The target is a DUF1440 domain-containing protein from the Terrabacteria group, possibly a single domain of a longer chain. Its binding site is a mostly helical, largely hydrophobic surface with a few polar side chains.

Target sequence: MANAYKKIIVTGIVGGFLGGAVKMGWEALLPPRTPKREEEPPPMTMLNQLHLPDSIKNATYHYNGNDIPLTVMGVHYGFSIANALFYAVLAEKYPKVTCLRGAIFGIVVNVAFHEYLLPMLKLTPKVEDLPKEERLSELFGHIVWMNTIDYVHEATK

The starting design, a 65-residue minibinder: ELSYRDIVRFFLRLYLRLFRRFGNGEISLSTFVSQYDDIAEDFVRRQIRFFARLFRRLFRRHRHQ

Predicted structure:
């Protein structure tokens, strides 16, 4: 029991970071927002709704010939770490949330956010207006994301 | 990246085969869960190794071409 807080923190930070990296790699290969449709990523849409200056929203770091979008990546990894902390807390109290190595939790998060919350907040289009390939990528992206977070959680036990 | 694509392609094929076998009634739910857990663990391990190597290369070799 004394180790639970350390396990939650490690899962949250390490799991969230690695999960975020895996999800970003997944999305680079199998985009849930294809370039053809030019859909803005939800983090950028959120920043626009908050009326943040363009200098903050479009902040980049130039590294090795690449412009890294710092603000969007910050929101992405921040959300991943927050979710990993939440998952770790739930998994310690309710072990069944780890079913299928976190895949069920990932499906629930995908449905709750991408099919209800984000469209309601007008951060994304309604799910019925999205191509099936993008919806499947989003779903499986959340599954691999949670598989990664759960892997770190299991490794810390 | 070509190595990452190969990893994803390989594991997607394993997942599709597993889903097909379960959907066709060829395996039980308990077998499906066991095989899914094994595949998911291997997939995550491979992805972590990929990103760990990528990070080490970027961190240790700040080289410009």

On the target, one stretch of the site runs from Leu18 to Leu30 and includes Val22 and Trp26. Another runs from Phe140 through Val144 and Asn147 to Tyr151, and a loop adds Leu100 and the positively charged Arg101. All structures and binding outcomes here are computer predictions, not measurements. The starting design, which cannot be placed reliably on the target, serves as the initial running best.

The first step combines the binder substitutions p.Ala40Val and p.Phe51Ala, and predicted affinity is essentially unchanged. Binder Val40 now rests against target Arg101 and Asn147, while Ala51 finds no lasting partner. These contacts bring no clear advantage, so the starting design remains the running best.

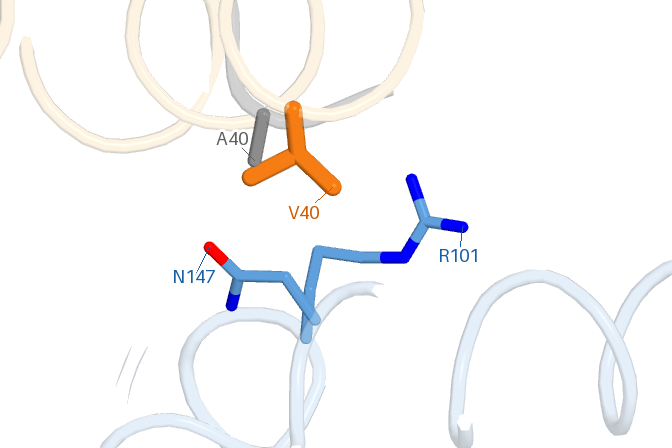
The substitution p.Ala40Val beside target Arg101 and Asn147, with the old side chain in gray, the new one in orange and target residues in blue. Only one of the repeated predictions is pictured each time, with dashes for its possible hydrogen bonds; the text goes by what most predictions agree on, which may be fewer bonds.

With p.Ala40Lys, p.Phe43Glu and p.Val44Ile, predicted affinity decreases. The binder has no dependable placement before or after, so contacts cannot explain the drop. Two new charges in place of nonpolar side chains on its second helix may suit a hydrophobic site poorly.

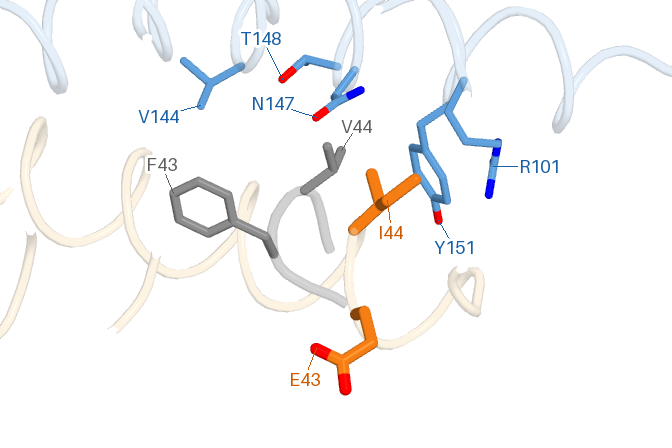
The substitutions p.Val44Ile and p.Phe43Glu, with target Arg101, Val144, Asn147, Thr148 and Tyr151.

Tried alone, p.Ala40Gln is predicted to be damaging, and the binding mode stays unresolved. A long polar side chain seems less suitable than alanine at binder position 40, which would also fit the preceding result with lysine.

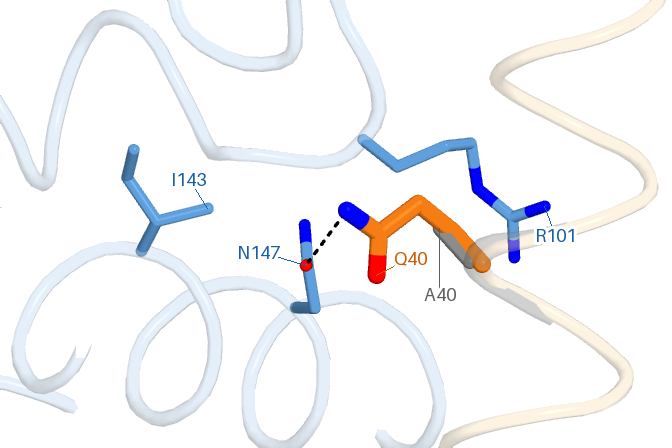
The substitution p.Ala40Gln near target Arg101, Ile143 and Asn147.

The next step pairs p.Leu2Pro with p.Tyr15Phe, and predicted affinity increases sharply. The binder now takes up a defined position, with both helices against the target. Yet neither Pro2, in its N-terminal loop, nor Phe15, in its first helix, touches the target consistently. Proline may restrain the chain end, or losing the tyrosine hydroxyl may ease burial of the ring, but the two effects cannot be separated. Both substitutions are carried forward.

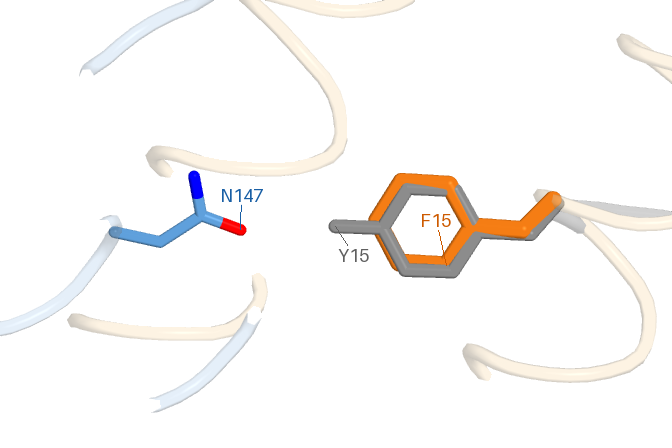
The substitution p.Tyr15Phe, shown with target Asn147.

For p.Val33Met, p.Val44Gly and p.Gln47Glu, the predicted effect is strongly negative, and the defined placement is lost. In the running best, binder Val33 meets target Leu100, Val44 sits against target Asn147, Thr148 and Tyr151, and Gln47 lies on target Val22. Glycine is a plausible culprit, since it removes a well-packed side chain and tends to weaken helices, though the other substitutions may contribute.

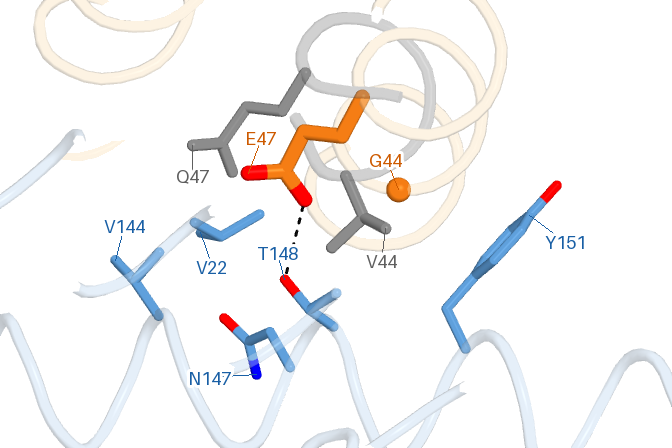
The substitutions p.Gln47Glu and p.Val44Gly, with target Val22, Val144, Asn147, Thr148 and Tyr151.

On the binder's first helix, p.Tyr4Asp, p.Arg5Lys and p.Phe19Tyr are together predicted to be severely damaging. Beforehand, binder Tyr4 hydrogen bonds to the backbone of target Val22 and Trp26 and lies against Gly25 and Leu29. Binder Arg5 also meets target Leu29, and Phe19 meets target Phe140. Afterwards no reliable complex emerges. Aspartate probably lacks both the reach and the flat surface needed to stand in for tyrosine.

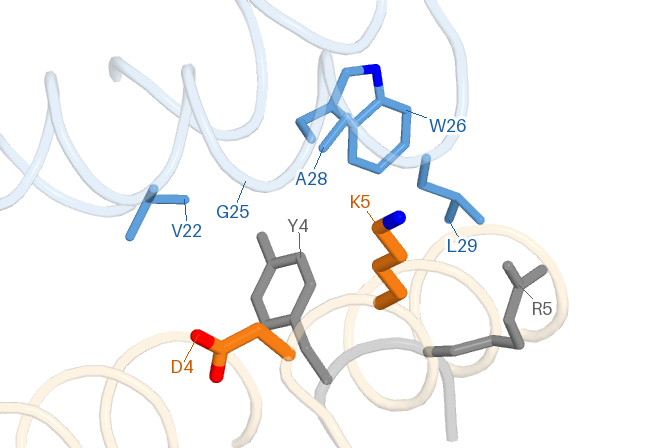
The substitutions p.Tyr4Asp and p.Arg5Lys beside target Val22, Gly25, Trp26, Ala28 and Leu29.

Introducing p.Val33Trp and p.Arg45Tyr makes predicted affinity decrease steeply and leaves the binder's position uncertain. In the running best, Val33 leans on target Leu100, while Arg45 only grazes target Tyr151. Tryptophan may be too bulky beside the target loop, although the new tyrosine could share the responsibility.

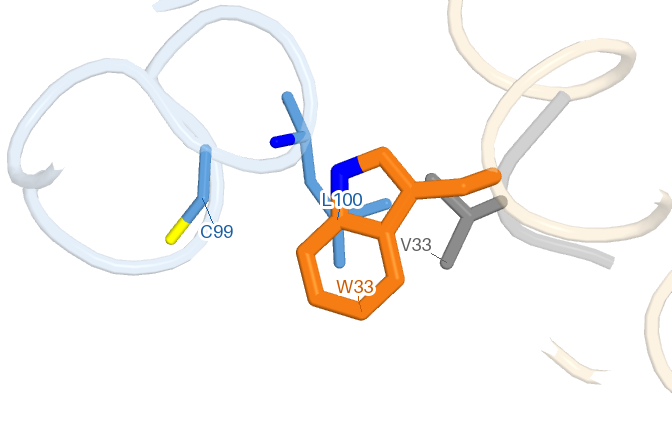
The substitution p.Val33Trp next to target Cys99 and Leu100.

The combination of p.Phe19Ala, p.Asp37Thr and p.Phe51Leu has a large negative predicted effect, with no trustworthy binding mode. Each substitution alters a contact: binder Phe19 with target Phe140, Asp37 with target Arg101, and Phe51 with target Ala21 and Val22. Shrinking two hydrophobic side chains while removing a negative charge beside arginine may weaken too much of the interface at once.

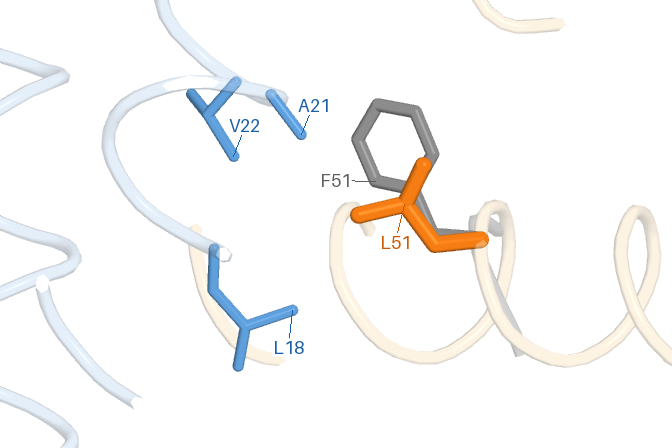
The substitution p.Phe51Leu, with target Leu18, Ala21 and Val22.

The single substitution p.Phe10Asp is predicted to be advantageous and joins the running best. Neither side chain at binder position 10 holds a contact with the target, so the benefit appears indirect. Binder Phe11 gains contacts with target Trp26 and Val144, and Phe15 takes over from binder Phe19 against target Phe140. One reading is that replacing a spare hydrophobic ring with a water-loving charge helps determine which face of the first helix turns toward the site.

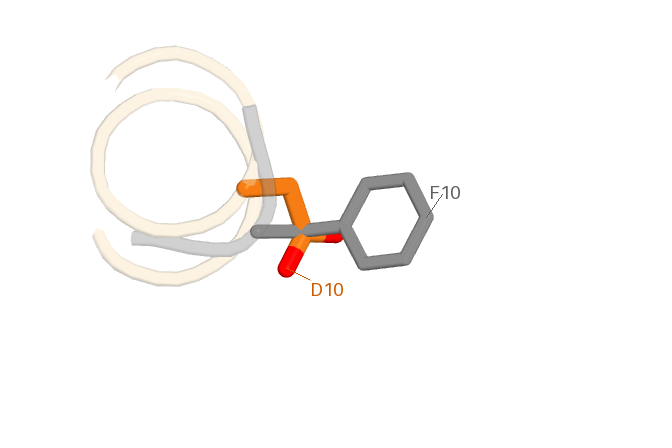
The substitution p.Phe10Asp, with no target residue near enough to be drawn.

When p.Glu41Ser, p.Gln47Lys and p.Leu58Ile are made together, predicted affinity decreases greatly and the binder no longer settles in one place. Binder Glu41 forms a salt bridge with target Arg101 and touches Tyr151 in the running best, and a short, neutral serine cannot supply that charge pairing. Lys47 also adds a charge where glutamine meets target Val22. Binder Leu58 has no regular target contact to lose.

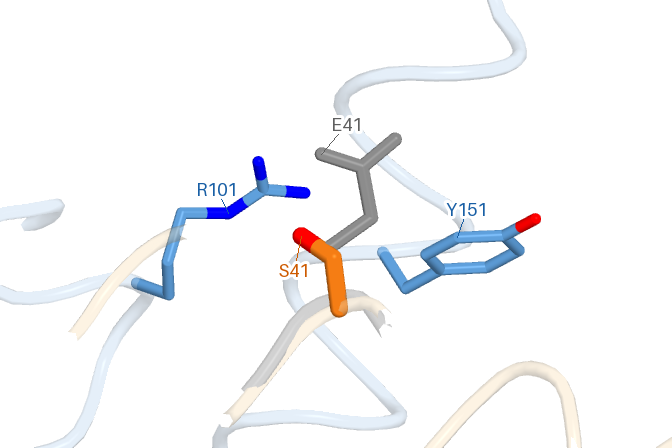
The substitution p.Glu41Ser near target Arg101 and Tyr151.

On its own, p.Phe51Met is predicted to be tolerated, with no clear gain, so the running best keeps phenylalanine. The ring sits against target Ala21 and Val22, whereas methionine only brushes these and Leu18. Binder Arg5 also loses its contact with target Leu29, as does Ile48 with target Leu18. This edge of the interface seems to accept looser packing.

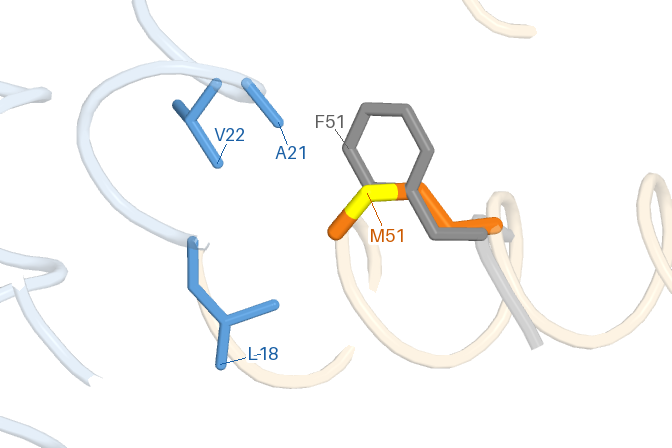
The substitution p.Phe51Met, with target Leu18, Ala21 and Val22.

A step comprising p.Tyr4Lys, p.Leu12Ile and p.Gln47Lys is predicted to be highly damaging and yields no well-defined complex. It removes the binder tyrosine that hydrogen bonds to the backbone of target Val22 and Trp26, reshapes the binder leucine resting on Trp26, and replaces the glutamine beside Val22. Two flexible, charged lysines are probably a poor match for this nonpolar patch.

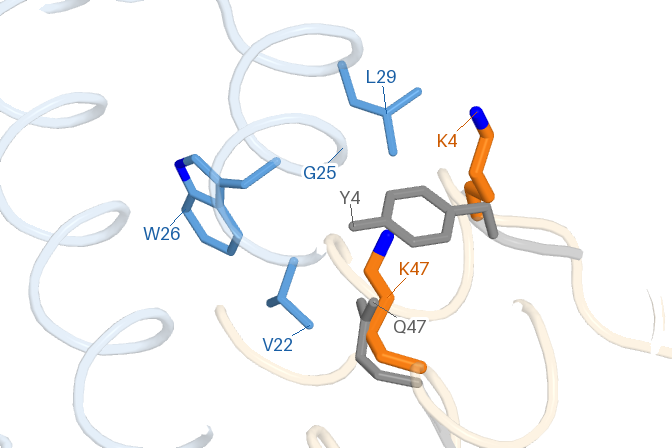
The substitutions p.Tyr4Lys and p.Gln47Lys beside target Val22, Gly25, Trp26 and Leu29.

With p.Phe11Tyr, p.Asp42Val and p.Arg63Phe, predicted affinity increases, and all three pass into the running best. Binder Tyr11 preserves the ring's contacts with target Trp26 and Val144, while positions 42 and 63 have no persistent target contact before or after. Elsewhere, binder Tyr36 exchanges packing against target Ala103 for packing against Asn147. This suggests a subtle adjustment of the fit, but the contacts do not reveal which substitution is responsible.

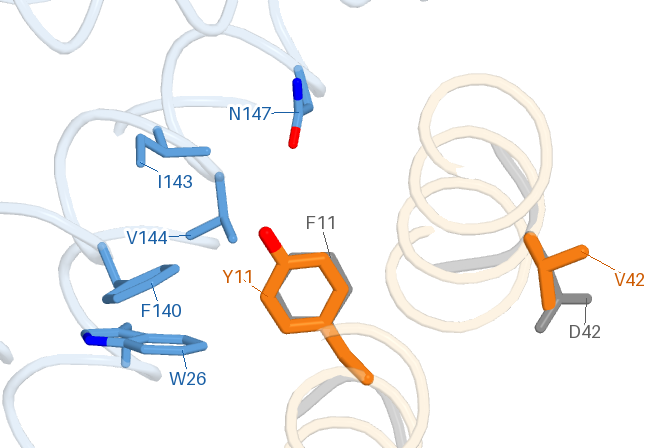
The substitutions p.Phe11Tyr and p.Asp42Val, with target Trp26, Phe140, Ile143, Val144 and Asn147.

The predicted effect of p.Leu12Glu, p.Phe32Arg and p.Asp37Glu is heavily negative, and the binder's placement becomes doubtful. Charges replace binder Leu12, which lies against target Trp26, and Phe32, which skims target Leu100. Burying either charge would probably be costly. Glu37 retains the charge of the aspartate beside target Arg101, but its extra length may alter the fit.

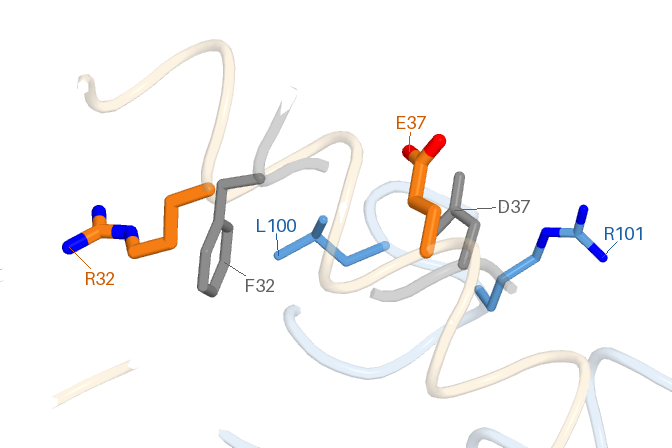
The substitutions p.Asp37Glu and p.Phe32Arg near target Leu100 and Arg101.

After p.Phe15Leu and p.Phe32Tyr, predicted affinity decreases sharply, although the binder keeps a defined position. Leu15 hardly reaches target Phe140, and Tyr32 loses the faint contact with target Leu100. Binder Phe43 parts from target Val22, and Tyr36 shifts its packing from target Asn147 back to Ala103. A new hydrogen bond from binder Tyr11 to target Asn147 does not compensate. Contact between aromatic rings at Phe140 may matter, though this step does not isolate it.

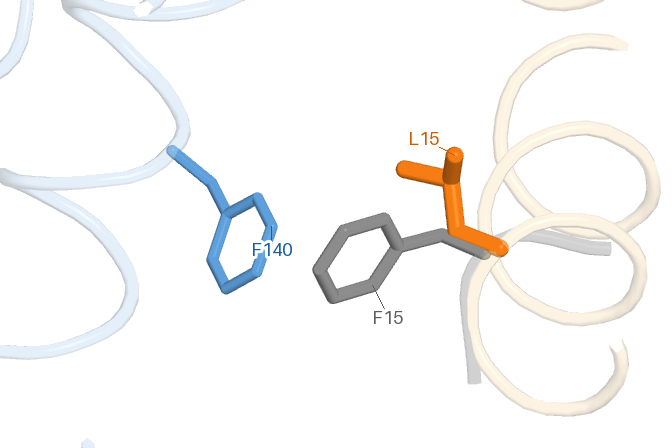
The substitution p.Phe15Leu beside target Phe140.

Together, p.Tyr4Phe, p.Ala40His and p.Phe43Trp are predicted to be very damaging, leaving no credible arrangement of the complex. Phenylalanine at binder position 4 keeps the ring but lacks the hydroxyl for hydrogen bonding to the target backbone. The other substitutions may cause crowding, since binder Ala40 already fits against target Arg101 and Asn147, and Phe43 against target Val22, Trp26 and Val144.

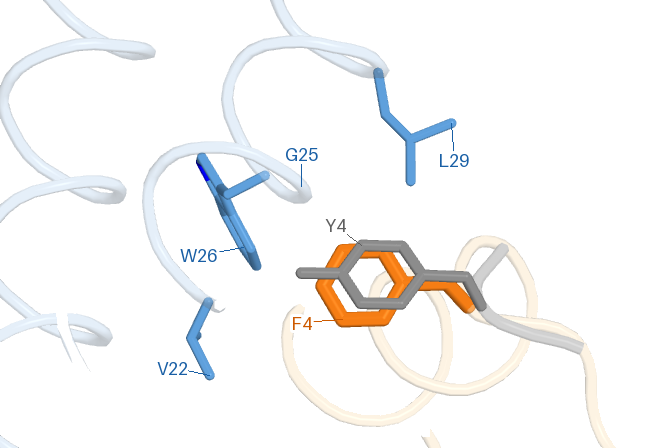
The substitution p.Tyr4Phe, with target Val22, Gly25, Trp26 and Leu29.

For p.Leu12Thr, p.Arg45His and p.Leu58Gln, predicted affinity decreases by a wide margin, and the binding mode is unresolved. In the running best, Leu12 contacts target Trp26, Arg45 lies along target Tyr151, and Leu58 has no stable target partner. Threonine offers less nonpolar surface than leucine and histidine has less reach than arginine, so either change could loosen the interface.

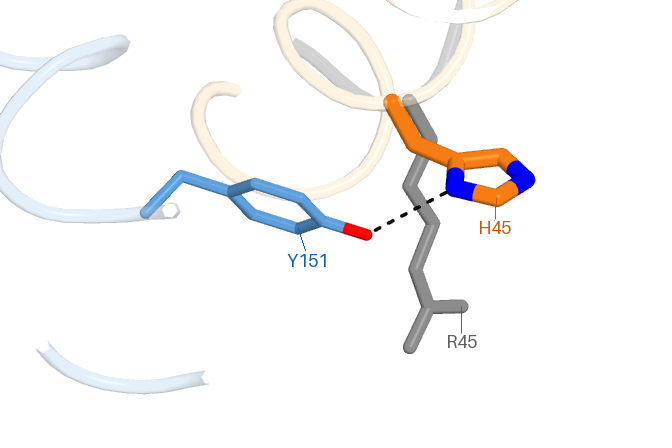
The substitution p.Arg45His next to target Tyr151.

The best design overall carries p.Leu2Pro, p.Phe10Asp, p.Phe11Tyr, p.Tyr15Phe, p.Asp42Val and p.Arg63Phe. Its predicted affinity is far higher than that of the starting design, and its interface is modelled with confidence.

Final sequence: EPSYRDIVRDYLRLFLRLFRRFGNGEISLSTFVSQYDDIAEVFVRRQIRFFARLFRRLFRRHFHQ

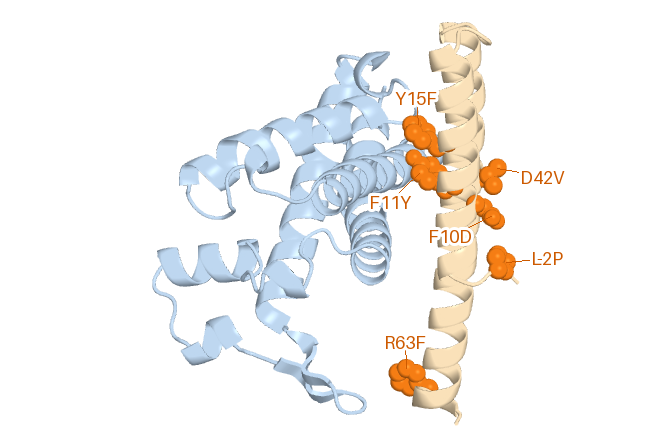
The whole final complex, with the target in pale blue, the binder in pale orange and side chains that differ from the start as orange spheres.

For this target, the predictions favor a binder whose first helix presents aromatic and aliphatic side chains. Binder Tyr4 hydrogen bonds to the backbone of target Val22 and Trp26, binder Val8, Tyr11 and Leu12 gather around target Trp26, and binder Phe15 meets target Phe140. Residues outside the interface count too: aspartate is favored over phenylalanine at binder position 10, the only gain traced to a single substitution.

On the second helix, the favored design has a small Ala40 against target Arg101 and Asn147, with the acidic Asp37 and Glu41 beside that arginine. Compact valines at binder positions 33 and 44 meet target Leu100 and the patch around Thr148, respectively. Binder Tyr36 hydrogen bonds to target Asn147, and the ring of binder Phe43 spans target Val22, Trp26 and Val144. Binder Arg45, Gln47, Ile48 and Phe51 extend the interface, with methionine tolerated at position 51.

The predictions disfavor long polar side chains at binder position 40. They also argue against replacing Tyr4 or Glu41, shrinking Phe15 or Val44, enlarging Val33 or Phe43, making position 12 polar, or putting a charge at position 47. These latter cautions come from combined substitutions, so they mark likely sensitive positions without establishing the cost of each.